Q: The target is a nucleotidyl transferase from Autographiviridae.

Target sequence: MTLQDLQAIQDKIQFTTGFSFVLAGGCVRDVLYNRVPKDFDAVLCMGGSTYVEAFEVVQGISDRLSRLGYSSRCYQAYGTGVNPNTLEPLDVHADSFHLRYLACMKTVIDGHDIDLLFSTDEHIADHVAHHDCNINMVWLDSDALRGYNGITQPVSRLEFRPNINPKRVKYMTEKLRDYGF

Starting minibinder sequence: MKRKLIKEIKIGGVSVSLYSQGRDFILLVNGKELVFPNGDVSSMPEGLTPAQLDMVNRFKLTIKNLNEQR

Structure prediction before any mutation:
Amino acid sequence: MTLQDLQAIQDKIQFTTGFSFVLAGGCVRDVLYNRVPKDFDAVLCMGGSTYVEAFEVVQGISDRLSRLGYSSRCYQAYGTGVNPNTLEPLDVHADSFHLRYLACMKTVIDGHDIDLLFSTDEHIADHVAHHDCNINMVWLDSDALRGYNGITQPVSRLEFRPNINPKRVKYMTEKLRDYGF
Amino acid sequence: MKRKLIKEIKIGGVSVSLYSQGRDFILLVNGKELVFPNGDVSSMPEGLTPAQLDMVNRFKLTIKNLNEQR
């Protein structure tokens, strides 16, 4: 898969949803290292939006997907990162969902597993800055790959944010060993 | 006939899943089944909280839109 193929996937997501979602993180990393991503995280930055405003956007996208023949499943934390139906945390132990995402909508477009992420950040660069490792601090602009704040991609070594859970560091280090790290 | 998931939203203590089954539409509202035969959304559900009812009304609009497409 090439960056051009990744751009085509991003364009299709934007056309299908009607919003300017940006591919970021692992799917961009994987393409840079000549891997095929298993799923695609597409980010819509909604900094300054309330949960009510984000809900209206989520509902609108969900309905549009339905009209176009796509199914969707959406989860939104009630301000605390807790699944409101089960009262269980929304995977908040390593990376708090309610701190970074207002909602997550899962769908399949052209056979690709898409995670539509409704970010609490105002800009995509701020969103990826919360990623665990420098190699994941990357997004696809419409015309080029972009790295967070002077991080040159591809990276020469893995560098993690301070205070990342050691279990997450071990997981990422082991996962990326085949990438040359 | 197997149900096909159209959309699902889980927020604020409310879980609503919309399925199609033949010409009928089915909502699961926190596990409670509401059936809309042939897409007729005129029925008034009972025993729902205000938040559940609000979400059901939003999903009824989805059903109406899908009906107009077929």

A: Every structure and binding outcome here is a computer prediction, not a measurement.

Q: The first round is R58Q. What does the arginine touch, and how does the edit fare?

A: R58, on the binder's helix, rests against target F55 and forms a salt bridge with target E56. The variant ranks worse than the start, which remains the incumbent, the best design so far. No reliable pose emerges for it. Glutamine is shorter and uncharged, so losing the salt bridge is a likely cost.

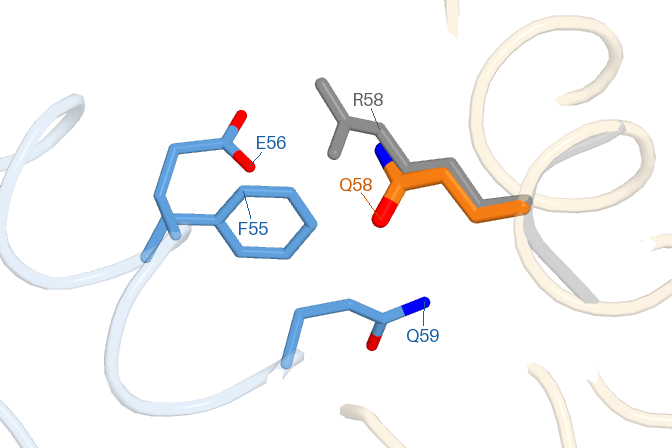
R58Q near target F55, E56 and Q59, with the old side chain in gray, the new one in orange and target residues in blue. Only one of the repeated predictions is pictured each time, with dashes for its possible hydrogen bonds; the discussion ignores those that don't recur across predictions.

Q: What about K7M, on the binder's first strand?

A: K7 lies against target S62. With methionine, predicted affinity decreases, and the binder cannot be placed with confidence. Methionine keeps a long, flexible chain but lacks the charged tip, which may matter beside this polar part of the target's helix.

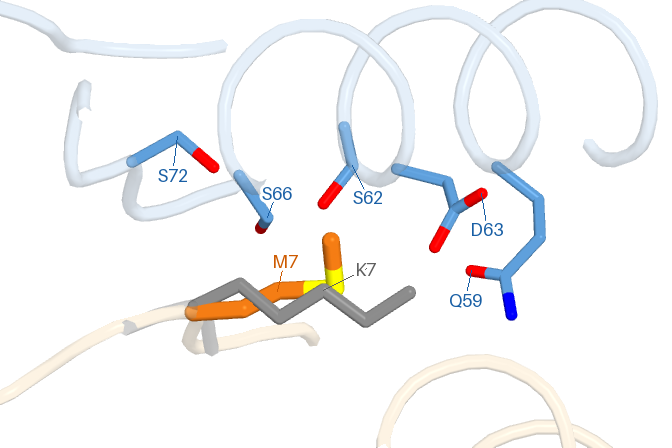
K7M, overlaid on the earlier pose, with target Q59, S62, D63, S66 and S72.

Q: And K10V, further along that strand?

A: The backbone of K10 hydrogen-bonds to those of target C74 and Q76, and the residue leans on target Y75. The predicted effect is large and positive, making this the new incumbent. Valine keeps the same contacts, and binder I11 now also reaches target Y78. Side chains that branch close to the backbone favor strands, so valine may steady the pairing between the two proteins while offering the tyrosine a nonpolar surface.

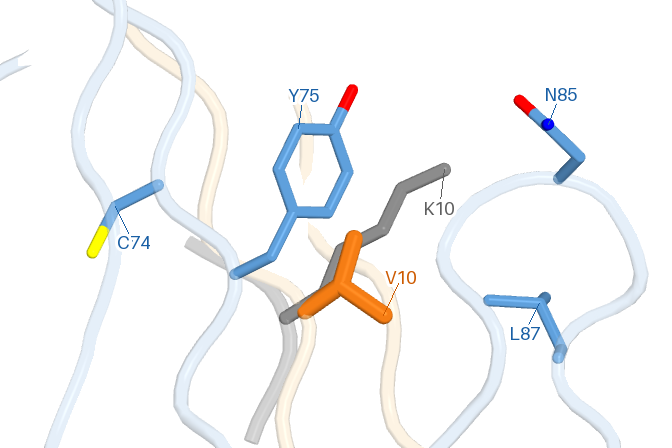
K10V beside target C74, Y75, N85 and L87.

Q: With V10 carried forward, what does E8Q do?

A: Binder E8 pairs its backbone with target S72 and C74, and lies against target R73, with which it forms a salt bridge. Predicted affinity decreases sharply, leaving no dependable pose. Glutamine has nearly the same shape and could make the same backbone bonds, which points to the negative charge as the missing feature.

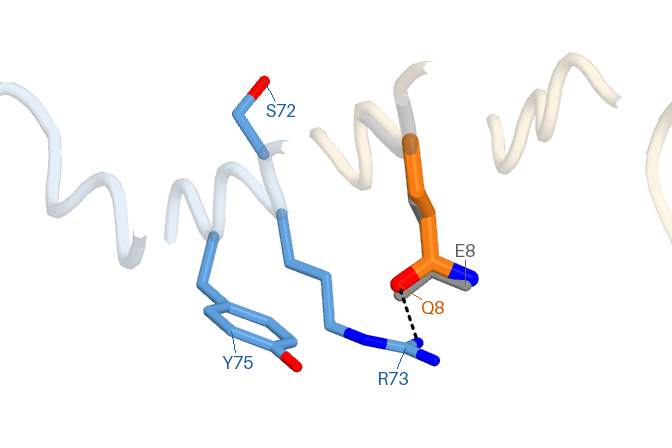
E8Q with target S72, R73 and Y75.

Q: This round combines K7L and R58I. What happens?

A: In the incumbent, K7 touches target S62 and forms a salt bridge with target D63, while binder R58 meets target F55 and E56. The pair ranks far worse, and its binding geometry is uncertain. Two nonpolar side chains replace the partners of two target acids, a plausible cause, though the loss cannot be divided between the edits.

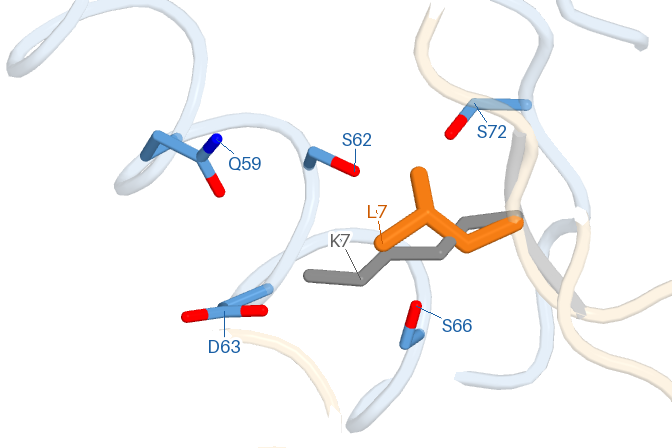
K7L from the double edit, overlaid on the earlier pose, near target Q59, S62, D63, S66 and S72.

Q: How does L5T fare?

A: L5, early in the binder's first strand, sits against target R73. Threonine has a strongly negative predicted effect, with no trustworthy pose to inspect. Although it suits strands, it is smaller and more polar than leucine, and probably covers less of the arginine's long side chain.

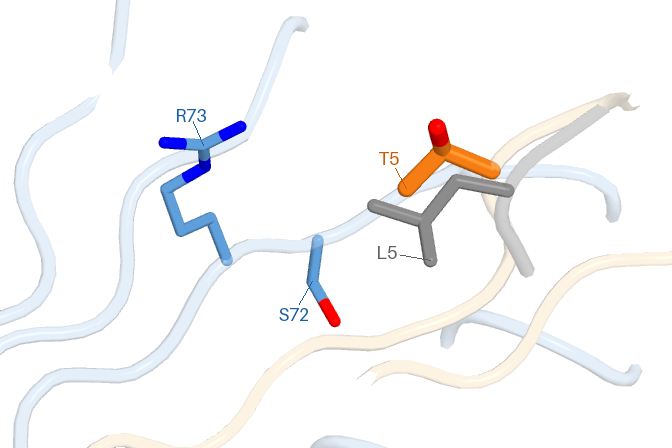
L5T next to target S72 and R73.

Q: Back on the binder's helix, what about R58H?

A: R58 still has its contact with target F55 and its salt bridge to target E56. The design ranks far worse, so K10V alone remains the incumbent. The new contacts are unresolved, but histidine, like glutamine and isoleucine, lacks arginine's reach and dependable positive charge. The site seems to want a residue that can lie along the ring and also meet the acid.

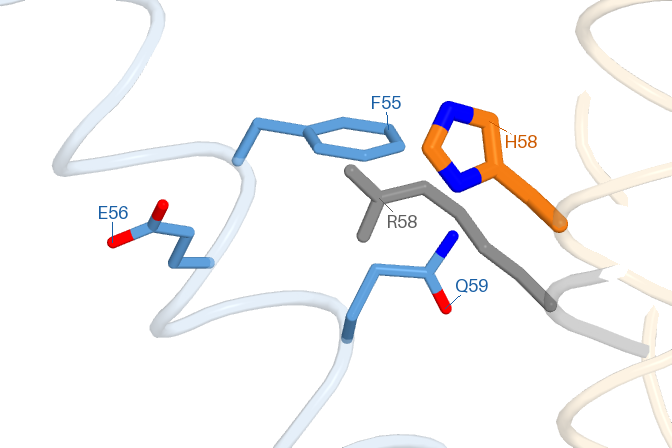
R58H with target F55, E56 and Q59.

Q: What does L5F do?

A: The leucine's partner is target R73. With phenylalanine, predicted affinity increases greatly, and L5F joins K10V in the incumbent. F5 spreads across target S71, S72 and R73, and binder K7 gains a hydrogen bond to target S62. A broad, flat ring likely covers this stretch more fully, which fits the order at this position: threonine below leucine, and leucine below phenylalanine.

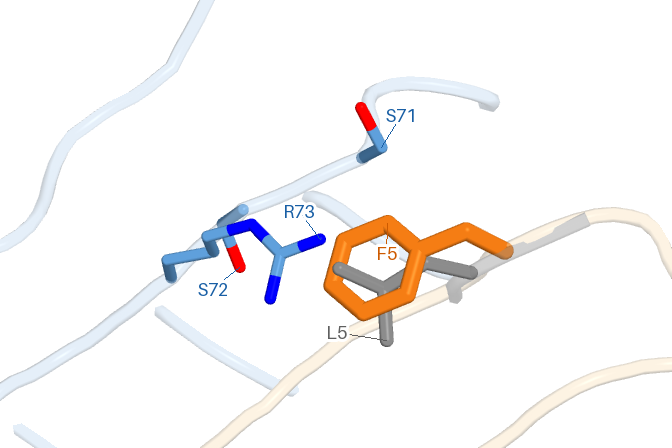
L5F alongside target S71, S72 and R73.

Q: Next is N65R, on the binder's helix. How does it compare?

A: In this incumbent, N65 hydrogen-bonds to target D63 and touches target R67. The variant ranks about the same and is not kept. Arginine contacts both residues and forms a salt bridge with D63, but it also brings a positive charge close to R67. The attraction and repulsion may cancel.

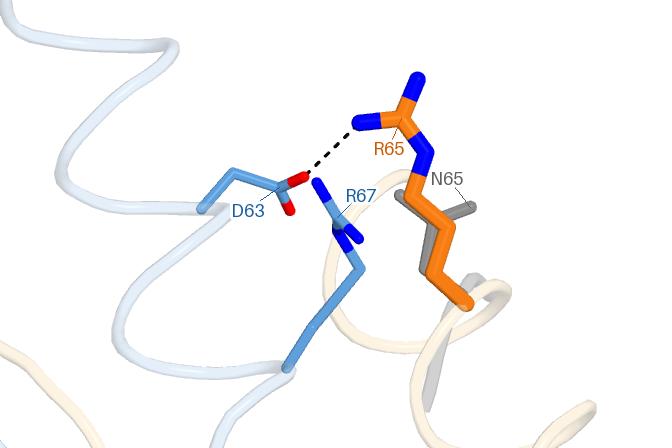
N65R near target D63 and R67.

Q: And G31D?

A: G31 sits in a binder loop with no lasting contact to the target. Predicted affinity is essentially unchanged, and the glycine stays. Aspartate finds no steady partner either, presumably because this loop lies away from the interface.

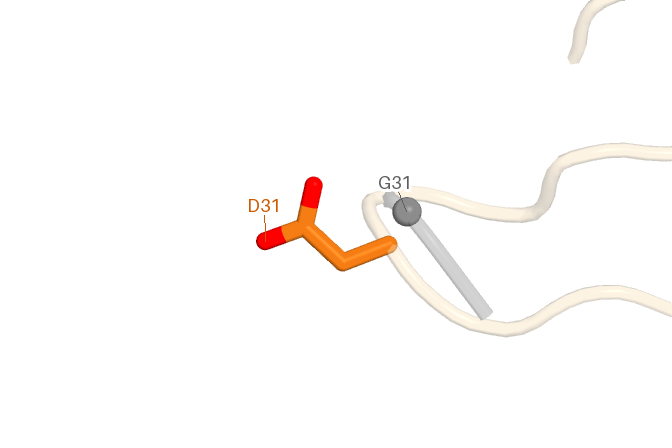
G31D, with no target residue near enough to be drawn.

Q: What comes of N65E?

A: It replaces the same asparagine that bonds to target D63 and rests on target R67. The predicted effect is neutral, so the incumbent stands. Glutamate forms a salt bridge with R67 but sits near the like charge of D63. Elsewhere, binder K7 gains a salt bridge to D63 and binder D54 touches target T86, without any net benefit. With opposite target charges side by side, either charge at binder position 65 seems to lose about what it gains.

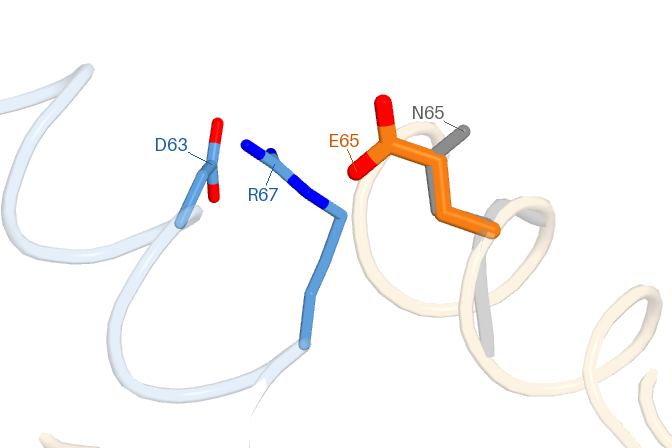
N65E near target D63 and R67, with the old binder overlaid on the new pose.

Q: What if I11R and N65E come together?

A: Binder I11 nestles against target F55 and Q76, while binder N65 meets target D63 and R67. This combination ranks far worse. The binder shifts, and R11 touches target G48, hydrogen-bonds to its backbone and forms a salt bridge with target E53. Binder E65 has no steady partner, binder R58 leaves target F55, and binder Q69 loses its hydrogen bond to the backbone of target R67. The loosened helix contacts probably outweigh the new ones. Since N65E alone is neutral, I11R appears to be involved, but the fault could lie in the combination.

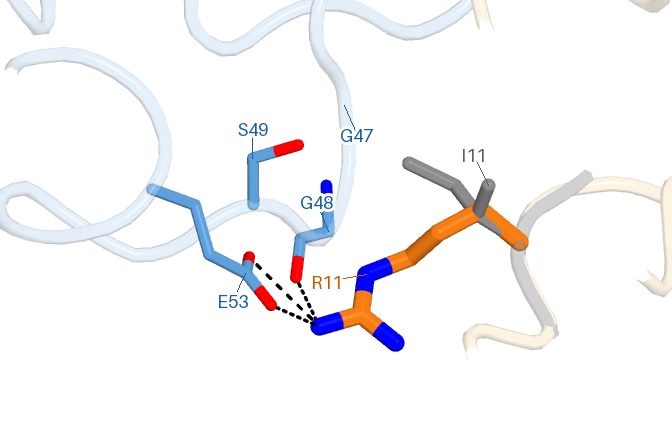
I11R from the double edit, with target G47, G48, S49 and E53 and the old binder overlaid on the new pose.

Q: How does K7L do by itself?

A: The incumbent's K7 donates a hydrogen bond to target S62. Predicted affinity decreases steeply. Leucine only grazes target S62, S66 and S72, and a new contact between binder L66 and target S66 does not compensate. A side chain that cannot hydrogen-bond is probably a poor match for this cluster of serines.

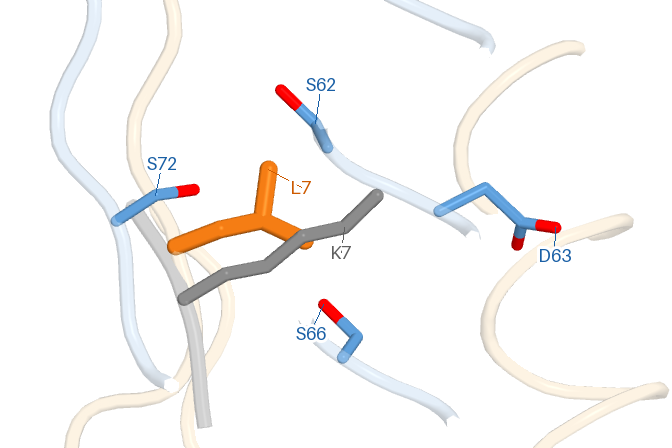
K7L among target S62, D63, S66 and S72.

Q: And K7R?

A: Again the edit replaces the lysine bonded to target S62. Its predicted effect is strongly negative, so lysine stays. Arginine touches S62 and hydrogen-bonds to both it and target Q59, so the contacts do not explain the drop. Together with methionine and leucine, it suggests that the site prefers lysine's particular length and compact charged tip.

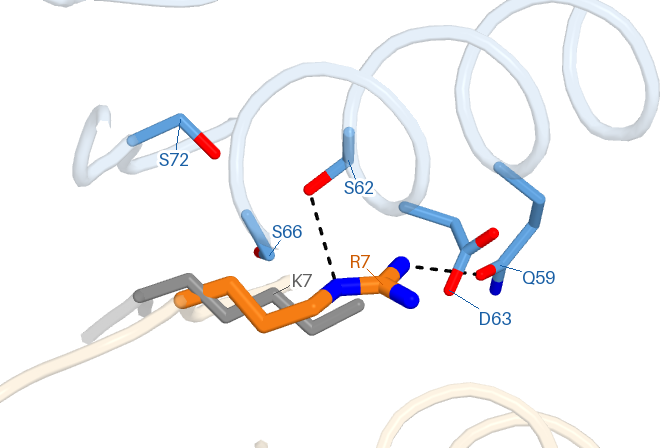
K7R among target Q59, S62, D63, S66 and S72.

Q: This round pairs I11R with S15D. What is the result?

A: Binder I11 lies against target F55 and Q76, while S15, on the binder's second strand, has no regular target contact. The pair ranks better, and both edits enter the incumbent. Here R11 rests against target F55 and Y78 and hydrogen-bonds to Q76, and binder I9 gains a contact with F55. Binder D15 still has no steady partner on the target. Arginine's long chain and flat tip may suit the aromatic rings while adding a polar bond. Yet neither edit appears alone, and I11R fares very differently alongside N65E, so the credit belongs to the pair.

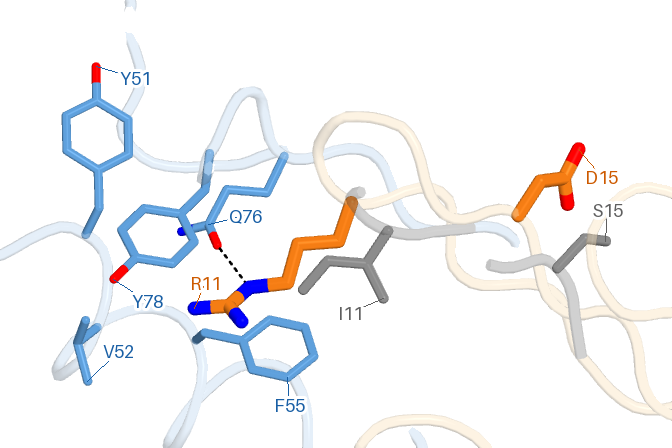
I11R and S15D, with target Y51, V52, F55, Q76 and Y78.

Q: What does E8Q do in this incumbent?

A: E8 retains its backbone bonds to target S72 and C74 and its salt bridge to target R73. The variant ranks far worse, with no convincing placement on the target. The same result in two backgrounds strengthens the inference that this charge pair is important, even after nearby positions change.

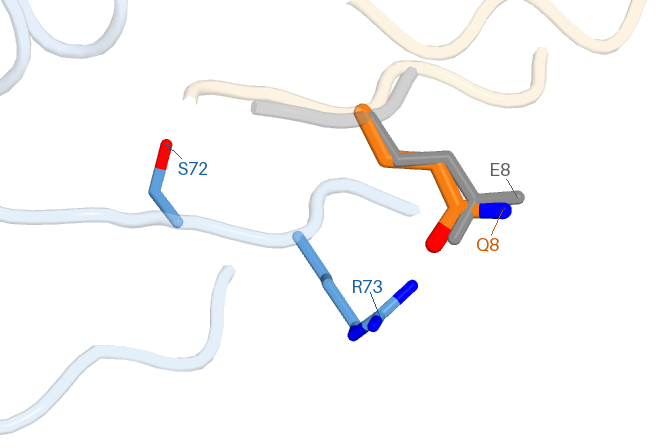
E8Q, overlaid on the earlier pose, beside target S72 and R73.

Q: And V10I?

A: Binder V10 pairs with the backbone of target C74 and Q76 and touches target Y75. Predicted affinity holds about level, so valine is retained. Isoleucine makes the same contacts. Both residues are nonpolar and branch near the backbone, and the extra carbon apparently adds little.

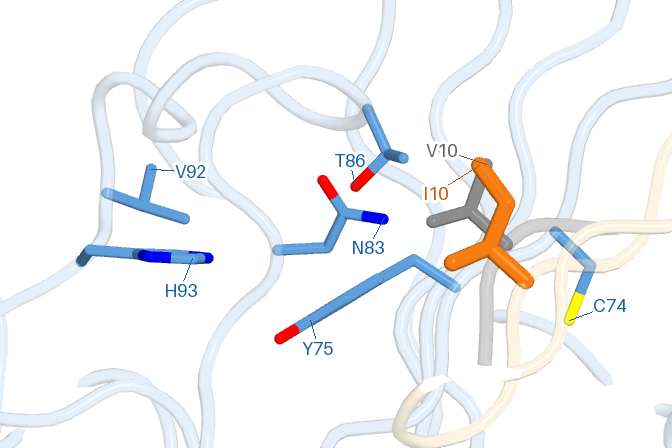
V10I with target C74, Y75, N83, T86, V92 and H93.

Q: Which design ranks best overall?

A: The one carrying L5F, K10V, I11R and S15D. It ranks far better than the start, and its interface is predicted with confidence.

Final sequence: MKRKFIKEIVRGGVDVSLYSQGRDFILLVNGKELVFPNGDVSSMPEGLTPAQLDMVNRFKLTIKNLNEQR

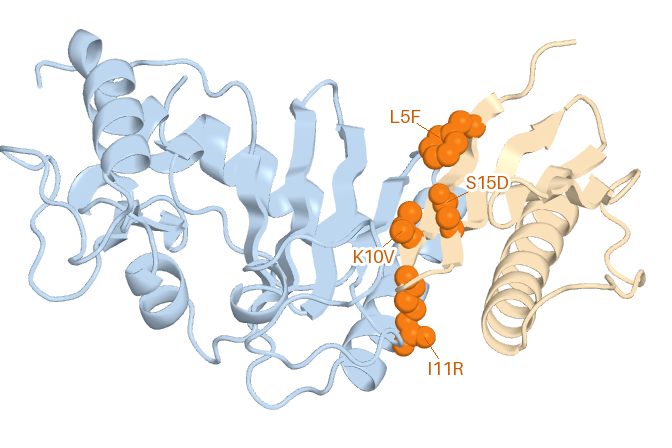
The whole final complex, with the target in pale blue, the binder in pale orange and side chains that differ from the start as orange spheres.

Q: So what does this target want from a binder?

A: The predictions favor a strand that pairs with target S72, C74 and Q76, using the backbone of binder positions 6, 8 and 10 and the loop residue G12. Along that strand they prefer a broad aromatic ring at 5, lysine at 7 facing target S62, a negative charge at 8 for target R73, and valine or isoleucine at 10 against target Y75. Arginine at 11 can meet target F55, Q76 and Y78, but is favored here only together with S15D.

The binder's helix supplies the rest of the modelled interface. Its M55 and R58 join binder I9 and R11 around target F55, with R58 also reaching target E56. Binder T62 and N65 hydrogen-bond to target D63, and binder Q69 to the backbone of target R67, although M55, T62 and Q69 are never varied.

Either charge at binder position 65, or an acid at 31, makes little predicted difference alone. The predictions argue against neutralizing binder E8 or R58, putting a small polar residue at 5, combining I11R with N65E, or replacing K7, even with arginine.